The starting design was an antibody Fv modelled against a DUF5666 domain-containing protein from Hyphomonadaceae, lying across the target's strands and neighbouring loops.

Target sequence: MLRSAILGAAFLGLAAPALATTFTFETAKPVDDSRVTVIGTVWTCEGTVCTGDMDRKKVTLRDCKKIAKKTGEITSFKNDKYELSAEDIETCKASARD

Starting design: VH: QVQLQESGPGLVKPSETLSLTCTVSGFSVSGQFLHWVRQAPGKGLEWLGVIGPNIPLHYNTPFTSRLTISVDTSKNQFSLKLSSVTAADTAVYYCARSDGNALAHWGQGTLVTVSS VL: EIVLTQSPDFQSVTPKEKVTITCRASQSIDKYLHWYQQKPDQSPKLLIKHASESLSGIPSRFSGSGSGTDFTLTINSLEAEDAATYYCQQFYRFPLTFGQGTKLEIK

Computed backbone of the complex, before any changes:
């Protein structure tokens, strides 16, 4: 009974998707690549807007700095509930790749 | 192969809501950046807005209070609603998909006339 | 908002002539300028992307140049089928904007 139905590997492989949240960041200049990988996430980009799904609750300055090193200056970083403050965006700009 | 096709009523009365659907084939609406563009008769192209995969929309400034772009992944469609229309909203409406930051794929367009 | 101004608005041209169309941006848009061709009663067609990048299926007589604020579309040896309206478009910053268009007619 429990040996076959409950122990199926399928349940172990699907536990994580409910935690991913869509994040958006915006850049000062267009991102040329339609796909960018940074902070363990593949971001889909169109002009100055990139979206990606992360297993995170909030936006953080630390993540913003890592993104900026890869993509250049960041002007916005948010999800549906949280947005990086204007003060933190200014600090994040110092880490940007030219 | 990539195809986009606009559909909806050709005539809309002033003050009502213009509602259009873009049906796509050869790709899924999820994971793509999808645009609406319009062209008044004898006039130039006007970009209306974009929806992307799981991202906030960007709308052209004059339309921010009247325009809604949405996606229906189960039907492989995306839609435009423009509220409170006037004769100035008479145009051919195009849906388009961007590819490498350019609008590479366009529907054939559908004329919407706003008239009493 | 970035304004694109095309010149000329209209041009009557003879086949086999060289044609140039200009697009001026109200601020620097780097290379992020695209050109489209629209024939009567047809959808726009992408001709040139990123100011000068050639596209498969587009005749080699079409070329683009420029960066920053000043851009040019060139048709070397015009053909009758090139009678159309041409639009520049910036994809540097939202909202996306088009130039007002340049209509070419055959004499």
């Amino acid at each position: 009974m429990l040996r076959s139905a409950i122990l199926g590997a399928a349940f172990l492989g699907l536990a994580a998707p409910a935690l991913a949240t869509t994040f958006t960041f915006e850049t000062a200049k267009p991102v040329d690549d339609s796909r960018v990988t940074v902070i363990g996430t593949v971001w889909t980009c169109e002009g100055t807007v990139c979206t990606g799904d992360m297993d995170r609750k909030k936006v953080t300055l630390r993540d913003c700095k890592k993104i900026a090193k890869k993509t250049g200056e960041i002007t916005s970083f948010k999800n549906d509930k949280y947005e990086l403050s204007a003060e933190d965006i200014e600090t994040c700009k110092a880490s940007a790749r030219d | 192969q990539v195809q986009l096709q606009e559909s909806g009523p050709g005539l809309v009365k002033p003050s009502e809501t213009l509602s259009l659907t873009c049906t796509v084939s050869g790709f899924s609406v999820s994971g793509q950046f999808l645009h609406w563009v319009r062209q008044a008769p004898g006039k130039g192209l006007e970009w209306l807005g974009v929806i992307g995969p799981n991202i906030p929309l960007h709308y052209n400034t004059p339309f921010t209070s009247r325009l809604t772009i949405s996606v229906d992944t189960s039907k492989n469609q995306f839609s435009l609603k423009l509220s409170s229309v006037t004769a100035a909203d008479t145009a051919v409406y195009y849906c388009a998909r961007s590819d490498g930051n350019a609008l590479a794929h366009w529907g054939q367009g559908t004329l919407v006339t706003v008239s009493s | 908002e970035i304004v694109l101004t095309q010149s000329p608005d209209f041009q009557s041209v003879t086949p086999k002539e060289k044609v140039t169309i200009t697009c001026r941006a109200s601020q620097s848009i780097d290379k992020y300028l695209h050109w489209y061709q629209q024939k009567p009663d047809q959808s726009p067609k992408l001709l040139i992307k990123h100011a000068s990048e050639s596209l498969s299926g587009i005749p080699s007589r079409f070329s683009g140049s420029g960066s920053g604020t000043d851009f040019t579309l060139t048709i070397n040896s015009l053909e009758a089928e090139d009678a159309a309206t041409y639009y520049c478009q910036q994809f540097y910053r939202f909202p996306l904007t088009f130039g007002q268009g340049t209509k070419l007619e055959i004499k």

Binder residues carry a VH or VL label, and unlabelled residues belong to the target. Numbering runs sequentially along each chain rather than following an antibody scheme.

VH F33 lay over the strand residues T44, C45 and E46, while VH H35 and VH S98 hydrogen-bonded to E46. VL F91 rested against E46 and G47, and VL Y32 and VL Y92 met the loop running from K29 to D32. All structures and binding effects here were computed, not measured. Each trial was compared with the template, the best design up to that point.

## Trial 1: VL Y92F

VL Y92, in CDR-L3, leaned on K29 and P30. With phenylalanine there, predicted binding improved, and the variant became the template. The ring kept both contacts, VL D30 gained a salt bridge to K29, and VH H35 settled against E46. This patch probably suits a ring without needing the hydroxyl.

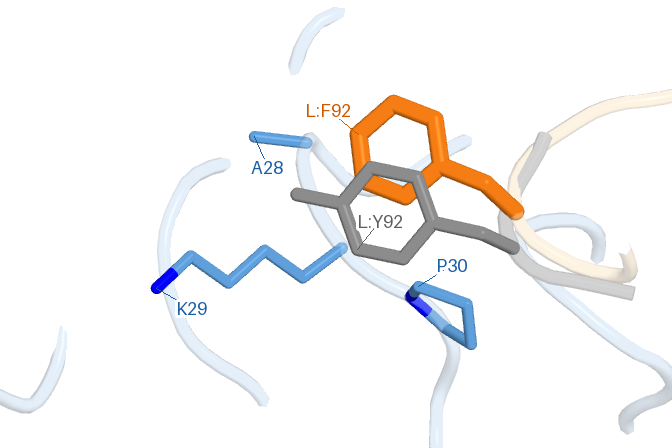
VL Y92F beside A28, K29 and P30, with the old side chain gray, the new one orange and target residues blue. The close-ups each come from a single predicted structure, whose polar contacts are dashed; only those that persist from model to model count as bonds in the text.

## Trial 2: VL D30N

VL D30, in CDR-L1, held that new salt bridge to K29. The asparagine variant was predicted to fall far short of the template. It made no stable contact with the target at this position. Since the two side chains are similar in size, the missing negative charge is the likely cause.

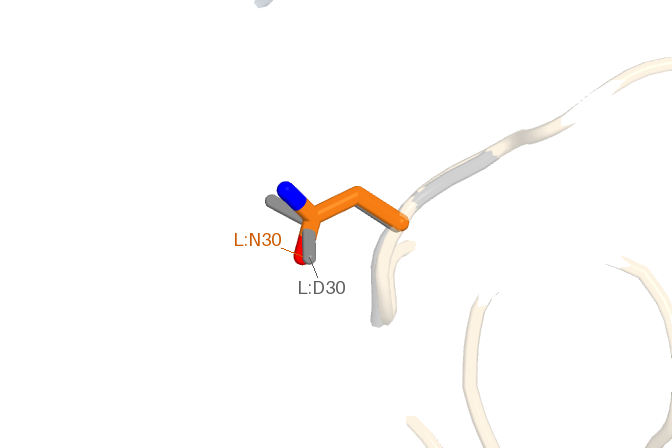
VL D30N, with the old binder laid onto the new pose and no target residue near enough to draw.

## Trial 3: VL Y32F

VL Y32, in CDR-L1, rested on P30. The substitution to phenylalanine sharply reduced predicted affinity, and the variant could not be placed reliably on the target. The hydroxyl had hydrogen-bonded to D32 in the starting design, so it may help position this loop, although the template's own contacts do not explain the drop.

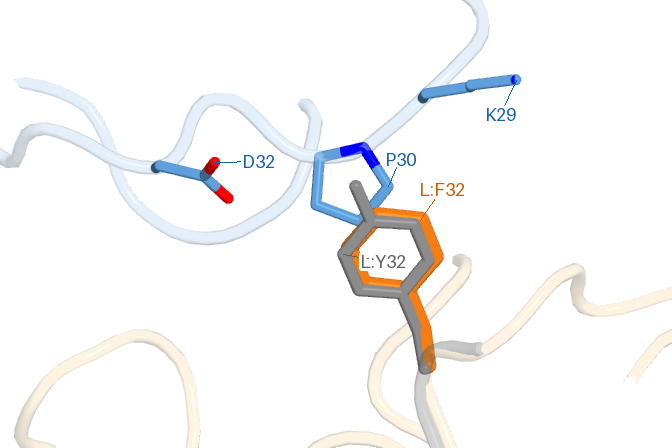
VL Y32F laid onto the earlier design's pose, near K29, P30 and D32.

## Trial 4: VH L57Y

VH L57, in CDR-H2, touched V49 on a target strand. With tyrosine in its place, the complex was predicted to form less readily. The new ring found no lasting partner, suggesting that a compact aliphatic side chain fits better against the valine.

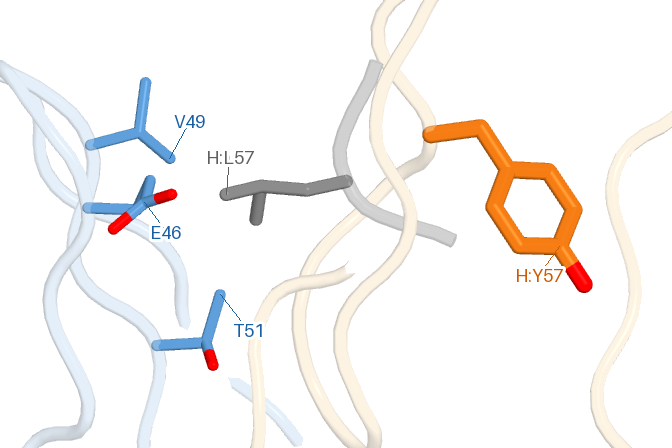
VH L57Y with E46, V49 and T51.

## Trial 5: VL F91H

VL F91, in CDR-L3, covered E46 and G47. Histidine there severely impaired predicted binding and left the binder's placement uncertain. Glycine leaves its backbone open to a flat ring, and the smaller, more polar imidazole probably made a poor cover.

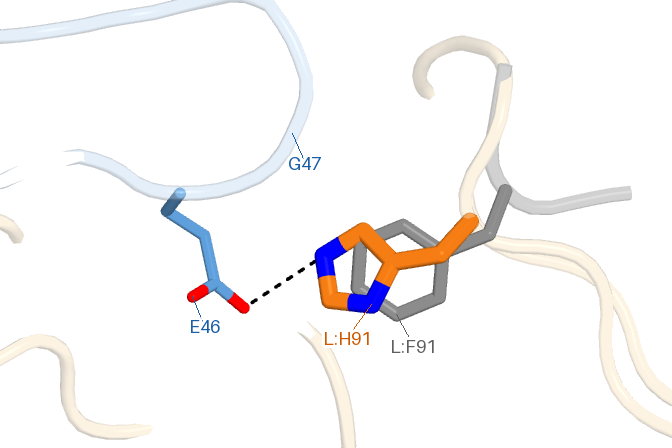
VL F91H beside E46 and G47.

## Trial 6: VL F92L

VL F92 spanned K29 and P30. Changed to leucine, the binder underperformed the template by a wide margin in the prediction. Leucine still met P30 but lost K29. A broad aromatic face seems to suit this loop better than a branched side chain, even a hydrophobic one.

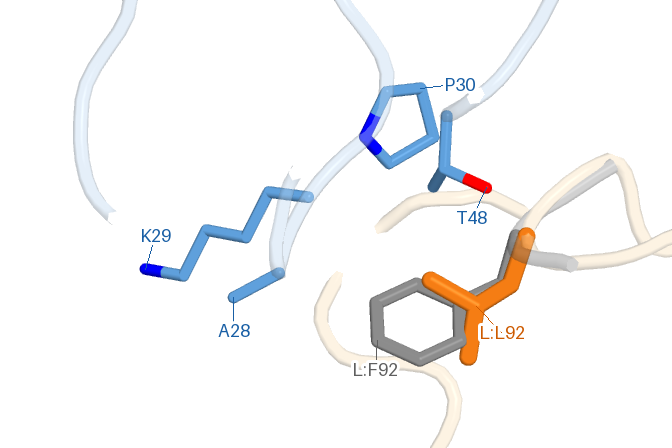
VL F92L with A28, K29, P30 and T48.

## Trial 7: VL F94N

VL F94, in CDR-L3, sat against E46 and V49. The asparagine substitution reduced computed affinity. The new residue only grazed T48 and V49, and VH H35 no longer nestled against E46. A short polar side chain probably left the valine poorly covered.

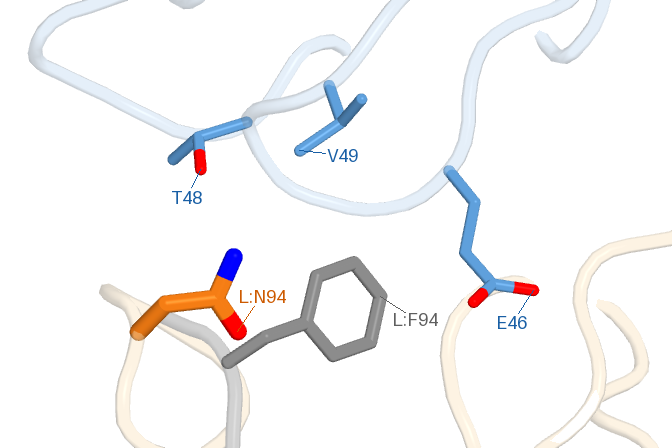
VL F94N near E46, T48 and V49.

## Trial 8: VH P53S

VH P53, in CDR-H2, rested on T44. With serine there, the complex was predicted to form more readily, and this became the template. Serine touched and hydrogen-bonded to T51, plausibly because a small hydroxyl side chain suits these threonine-rich strands.

Other contacts moved too. VH L57 reached T51, VH H58 hydrogen-bonded to E26, and VL Y32 met D32. VH H35 and VL F94 lost their packing against E46, and the VL D30 salt bridge disappeared, so it was apparently dispensable in this arrangement.

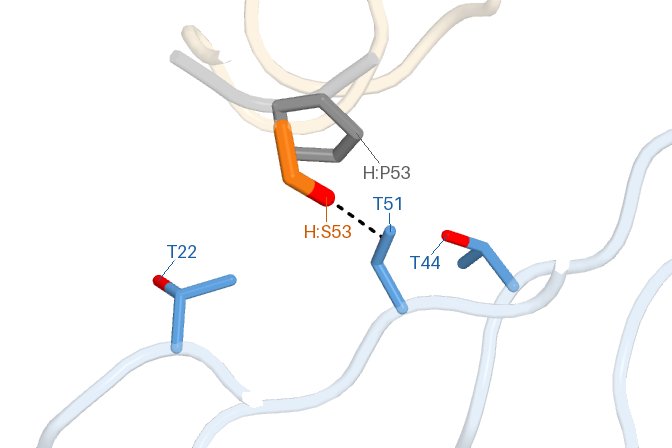
VH P53S with T22, T44 and T51, the old binder laid onto the new pose.

## Trial 9: VH H58K and VL F94Y

VH H58, in CDR-H2, hydrogen-bonded to E26, and VL F94 lay on V49. Under both substitutions, predicted binding was preserved, and the template stayed. Lysine formed a salt bridge with E26 and touched V49, while tyrosine kept V49 and hydrogen-bonded to the E46 backbone. The new polar contacts may only have repaid the cost of shedding water, though the separate effects are unknown.

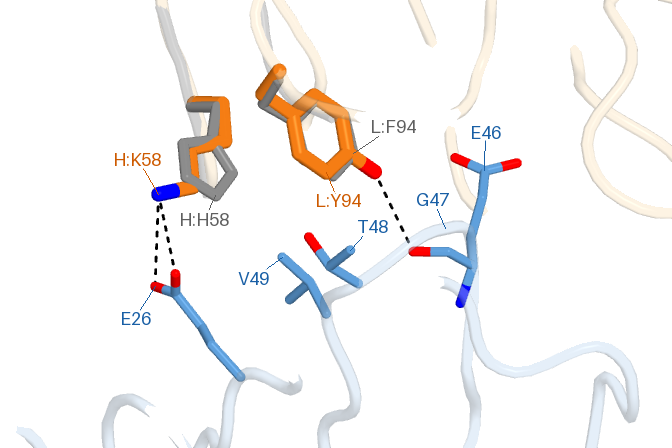
VL F94Y and VH H58K with E26, E46, G47, T48 and V49.

## Trial 10: VL R93K

VL R93, in CDR-L3, had no consistent contact with the target. The lysine variant was predicted to perform like the template and was not kept. Lysine found no partner either, as might be expected of an exchange that conserved the charge.

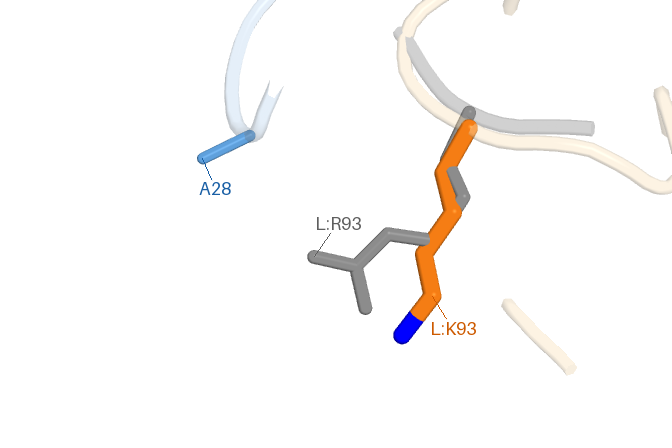
VL R93K near A28.

## Trial 11: VH L57F

VH L57 now touched both V49 and T51. The phenylalanine substitution lowered modelled affinity. The ring kept those contacts and added T24, but D32 lost its salt bridge with VL K31 and its packing with VL Y32. As with tyrosine, a ring seemed a poor fit, here perhaps nudging VL away from its loop.

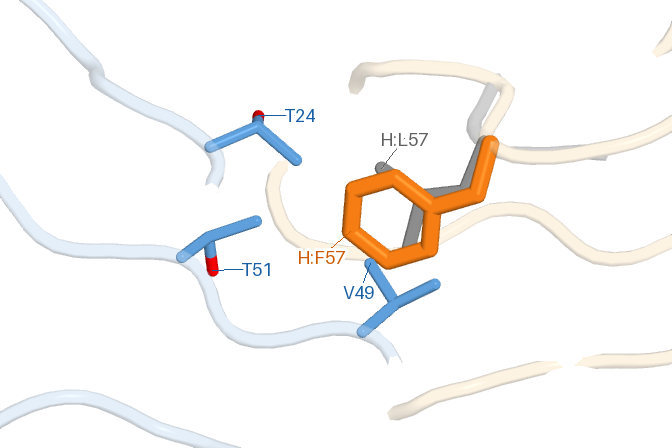
VH L57F against T24, V49 and T51.

## Trial 12: VH F33V and VL F94M

VH F33, in CDR-H1, lay along T44, C45 and E46, and VL F94 covered V49. After both substitutions, the complex was expected to form less readily. Each new side chain touched only E46, and the binder shifted, gaining some contacts but breaking the links from VH H58 to E26 and VL K31 to D32. Lost aromatic surface is a plausible cause, but neither substitution can be blamed alone.

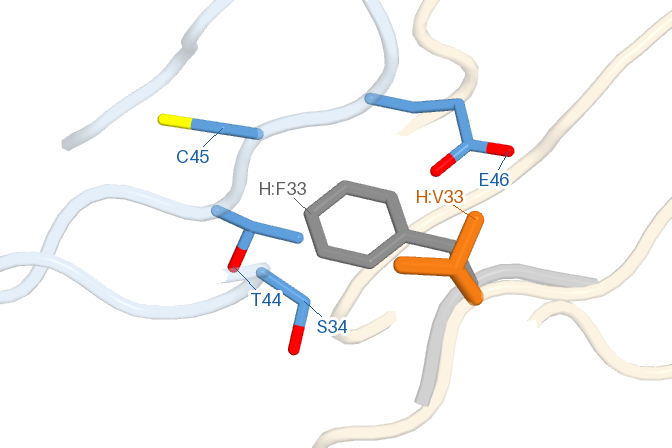
VH F33V with S34, T44, C45 and E46, the old binder laid onto the new pose.

## Trial 13: VH F33R

The same VH F33 ring over T44, C45 and E46 was next replaced by arginine. Predicted binding was impaired. Arginine reached S34 and T44, hydrogen-bonded to the C45 backbone and formed a salt bridge with E46. However, VH S53 switched from T51 to T44, and VH H58 lost its bond to E26. The long, charged side chain may have unsettled its neighbours.

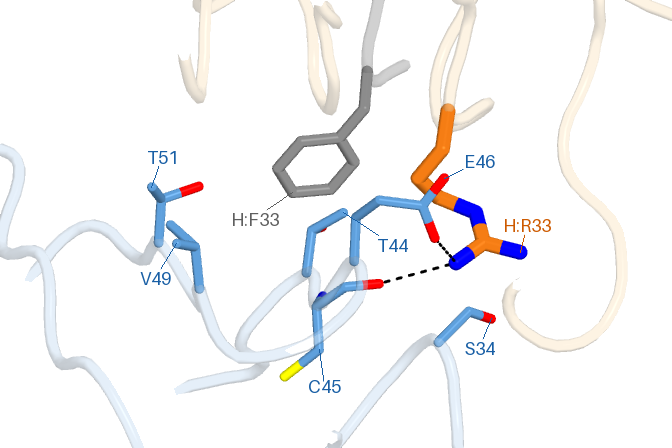
VH F33R with S34, T44, C45, E46, V49 and T51.

## Trial 14: VL F91S

VL F91 still covered E46 and G47. With serine there, the binder was predicted to do far worse than the template, and no dependable binding orientation emerged. Together with the histidine result, this suggests that the site needs a large nonpolar face.

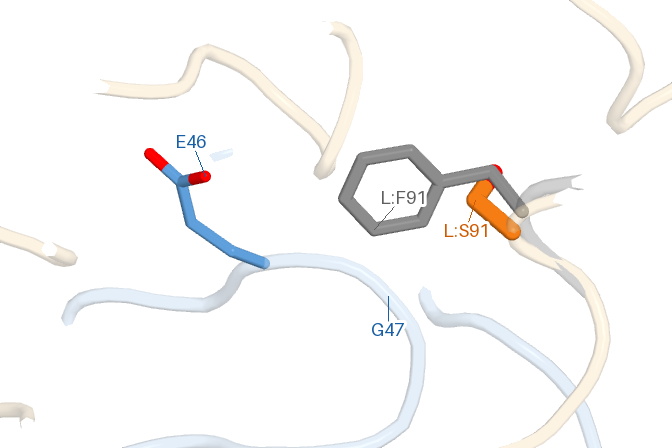
VL F91S beside E46 and G47.

## Trial 15: VH S98N and VL F92Y

VH S98, in CDR-H3, hydrogen-bonded to E46, and VL F92 rested on P30. Together, the substitutions were neutral for predicted affinity and were not carried forward. Asparagine touched E46 without the hydrogen bond, tyrosine kept P30, and VL R93 bonded to the A28 backbone. Gains and losses may have cancelled.

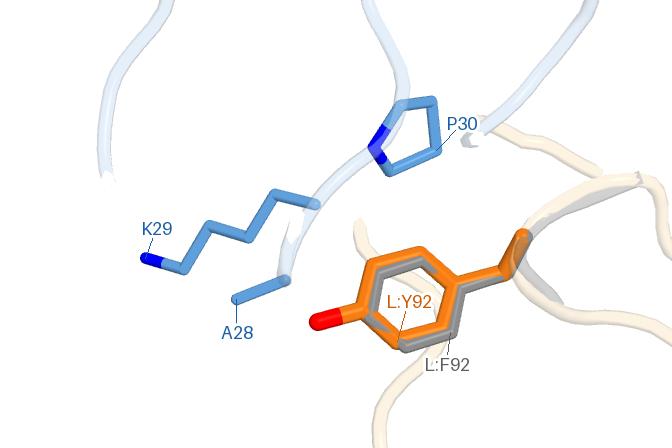
VL F92Y with A28, K29 and P30.

## Trial 16: VH D99M and VL D30E

Neither VH D99, in CDR-H3, nor VL D30 had a stable target contact in the template. Upon both substitutions, the complex was predicted to form more readily, and both were kept. VL E30 lay against K29 and formed a salt bridge with it. The backbones of VH M99 and VH N101 hydrogen-bonded to E46, while VH H35 lost its bond there.

Glutamate's extra reach may have helped, as may removing a negative charge near E46, but the trial did not separate the two.

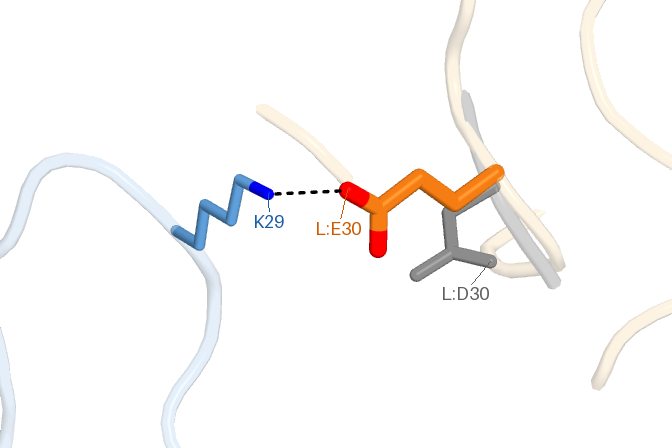
VL D30E beside K29.

## The resulting design

The best design combined VH P53S, VH D99M, VL D30E and VL Y92F. Its predicted binding was far better than the starting design's, and its interface was modelled with confidence.

Final design: VH: QVQLQESGPGLVKPSETLSLTCTVSGFSVSGQFLHWVRQAPGKGLEWLGVIGSNIPLHYNTPFTSRLTISVDTSKNQFSLKLSSVTAADTAVYYCARSMGNALAHWGQGTLVTVSS VL: EIVLTQSPDFQSVTPKEKVTITCRASQSIEKYLHWYQQKPDQSPKLLIKHASESLSGIPSRFSGSGSGTDFTLTINSLEAEDAATYYCQQFFRFPLTFGQGTKLEIK

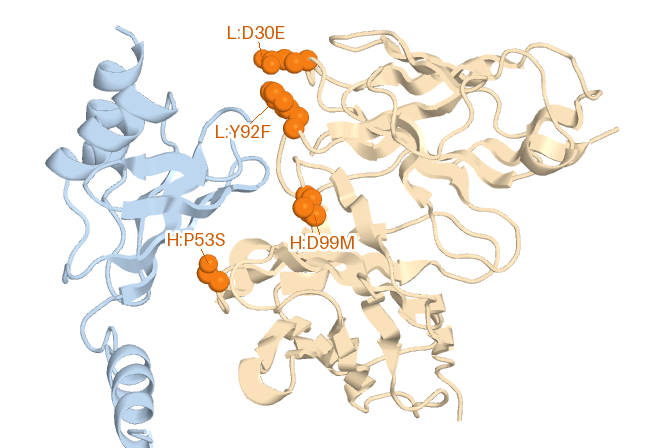
The whole final complex, with the target pale blue, the binder pale orange and side chains that differ from the start as orange spheres.

## What this target wants

The predictions favor an interface centred on E46, with phenylalanines at VH 33 and VL 91 around it and hydrogen bonds from CDR-H3. Along the strands, they favor serine at VH 53 for T51, leucine at VH 57 and an aromatic ring at VL 94 for V49, and a hydrogen-bond donor at VH 58 for E26. At the loop from K29 to D32, they favor tyrosine at VL 32, an aromatic ring at VL 92, preferably phenylalanine, and an acid at VL 30.

They argue most strongly against a smaller, polar residue at VL 91 and against losing the hydroxyl at VL 32, the ring at VL 92 or the charge at VL 30. Rings at VH 57 and arginine at VH 33 are also best avoided, even where they add local contacts.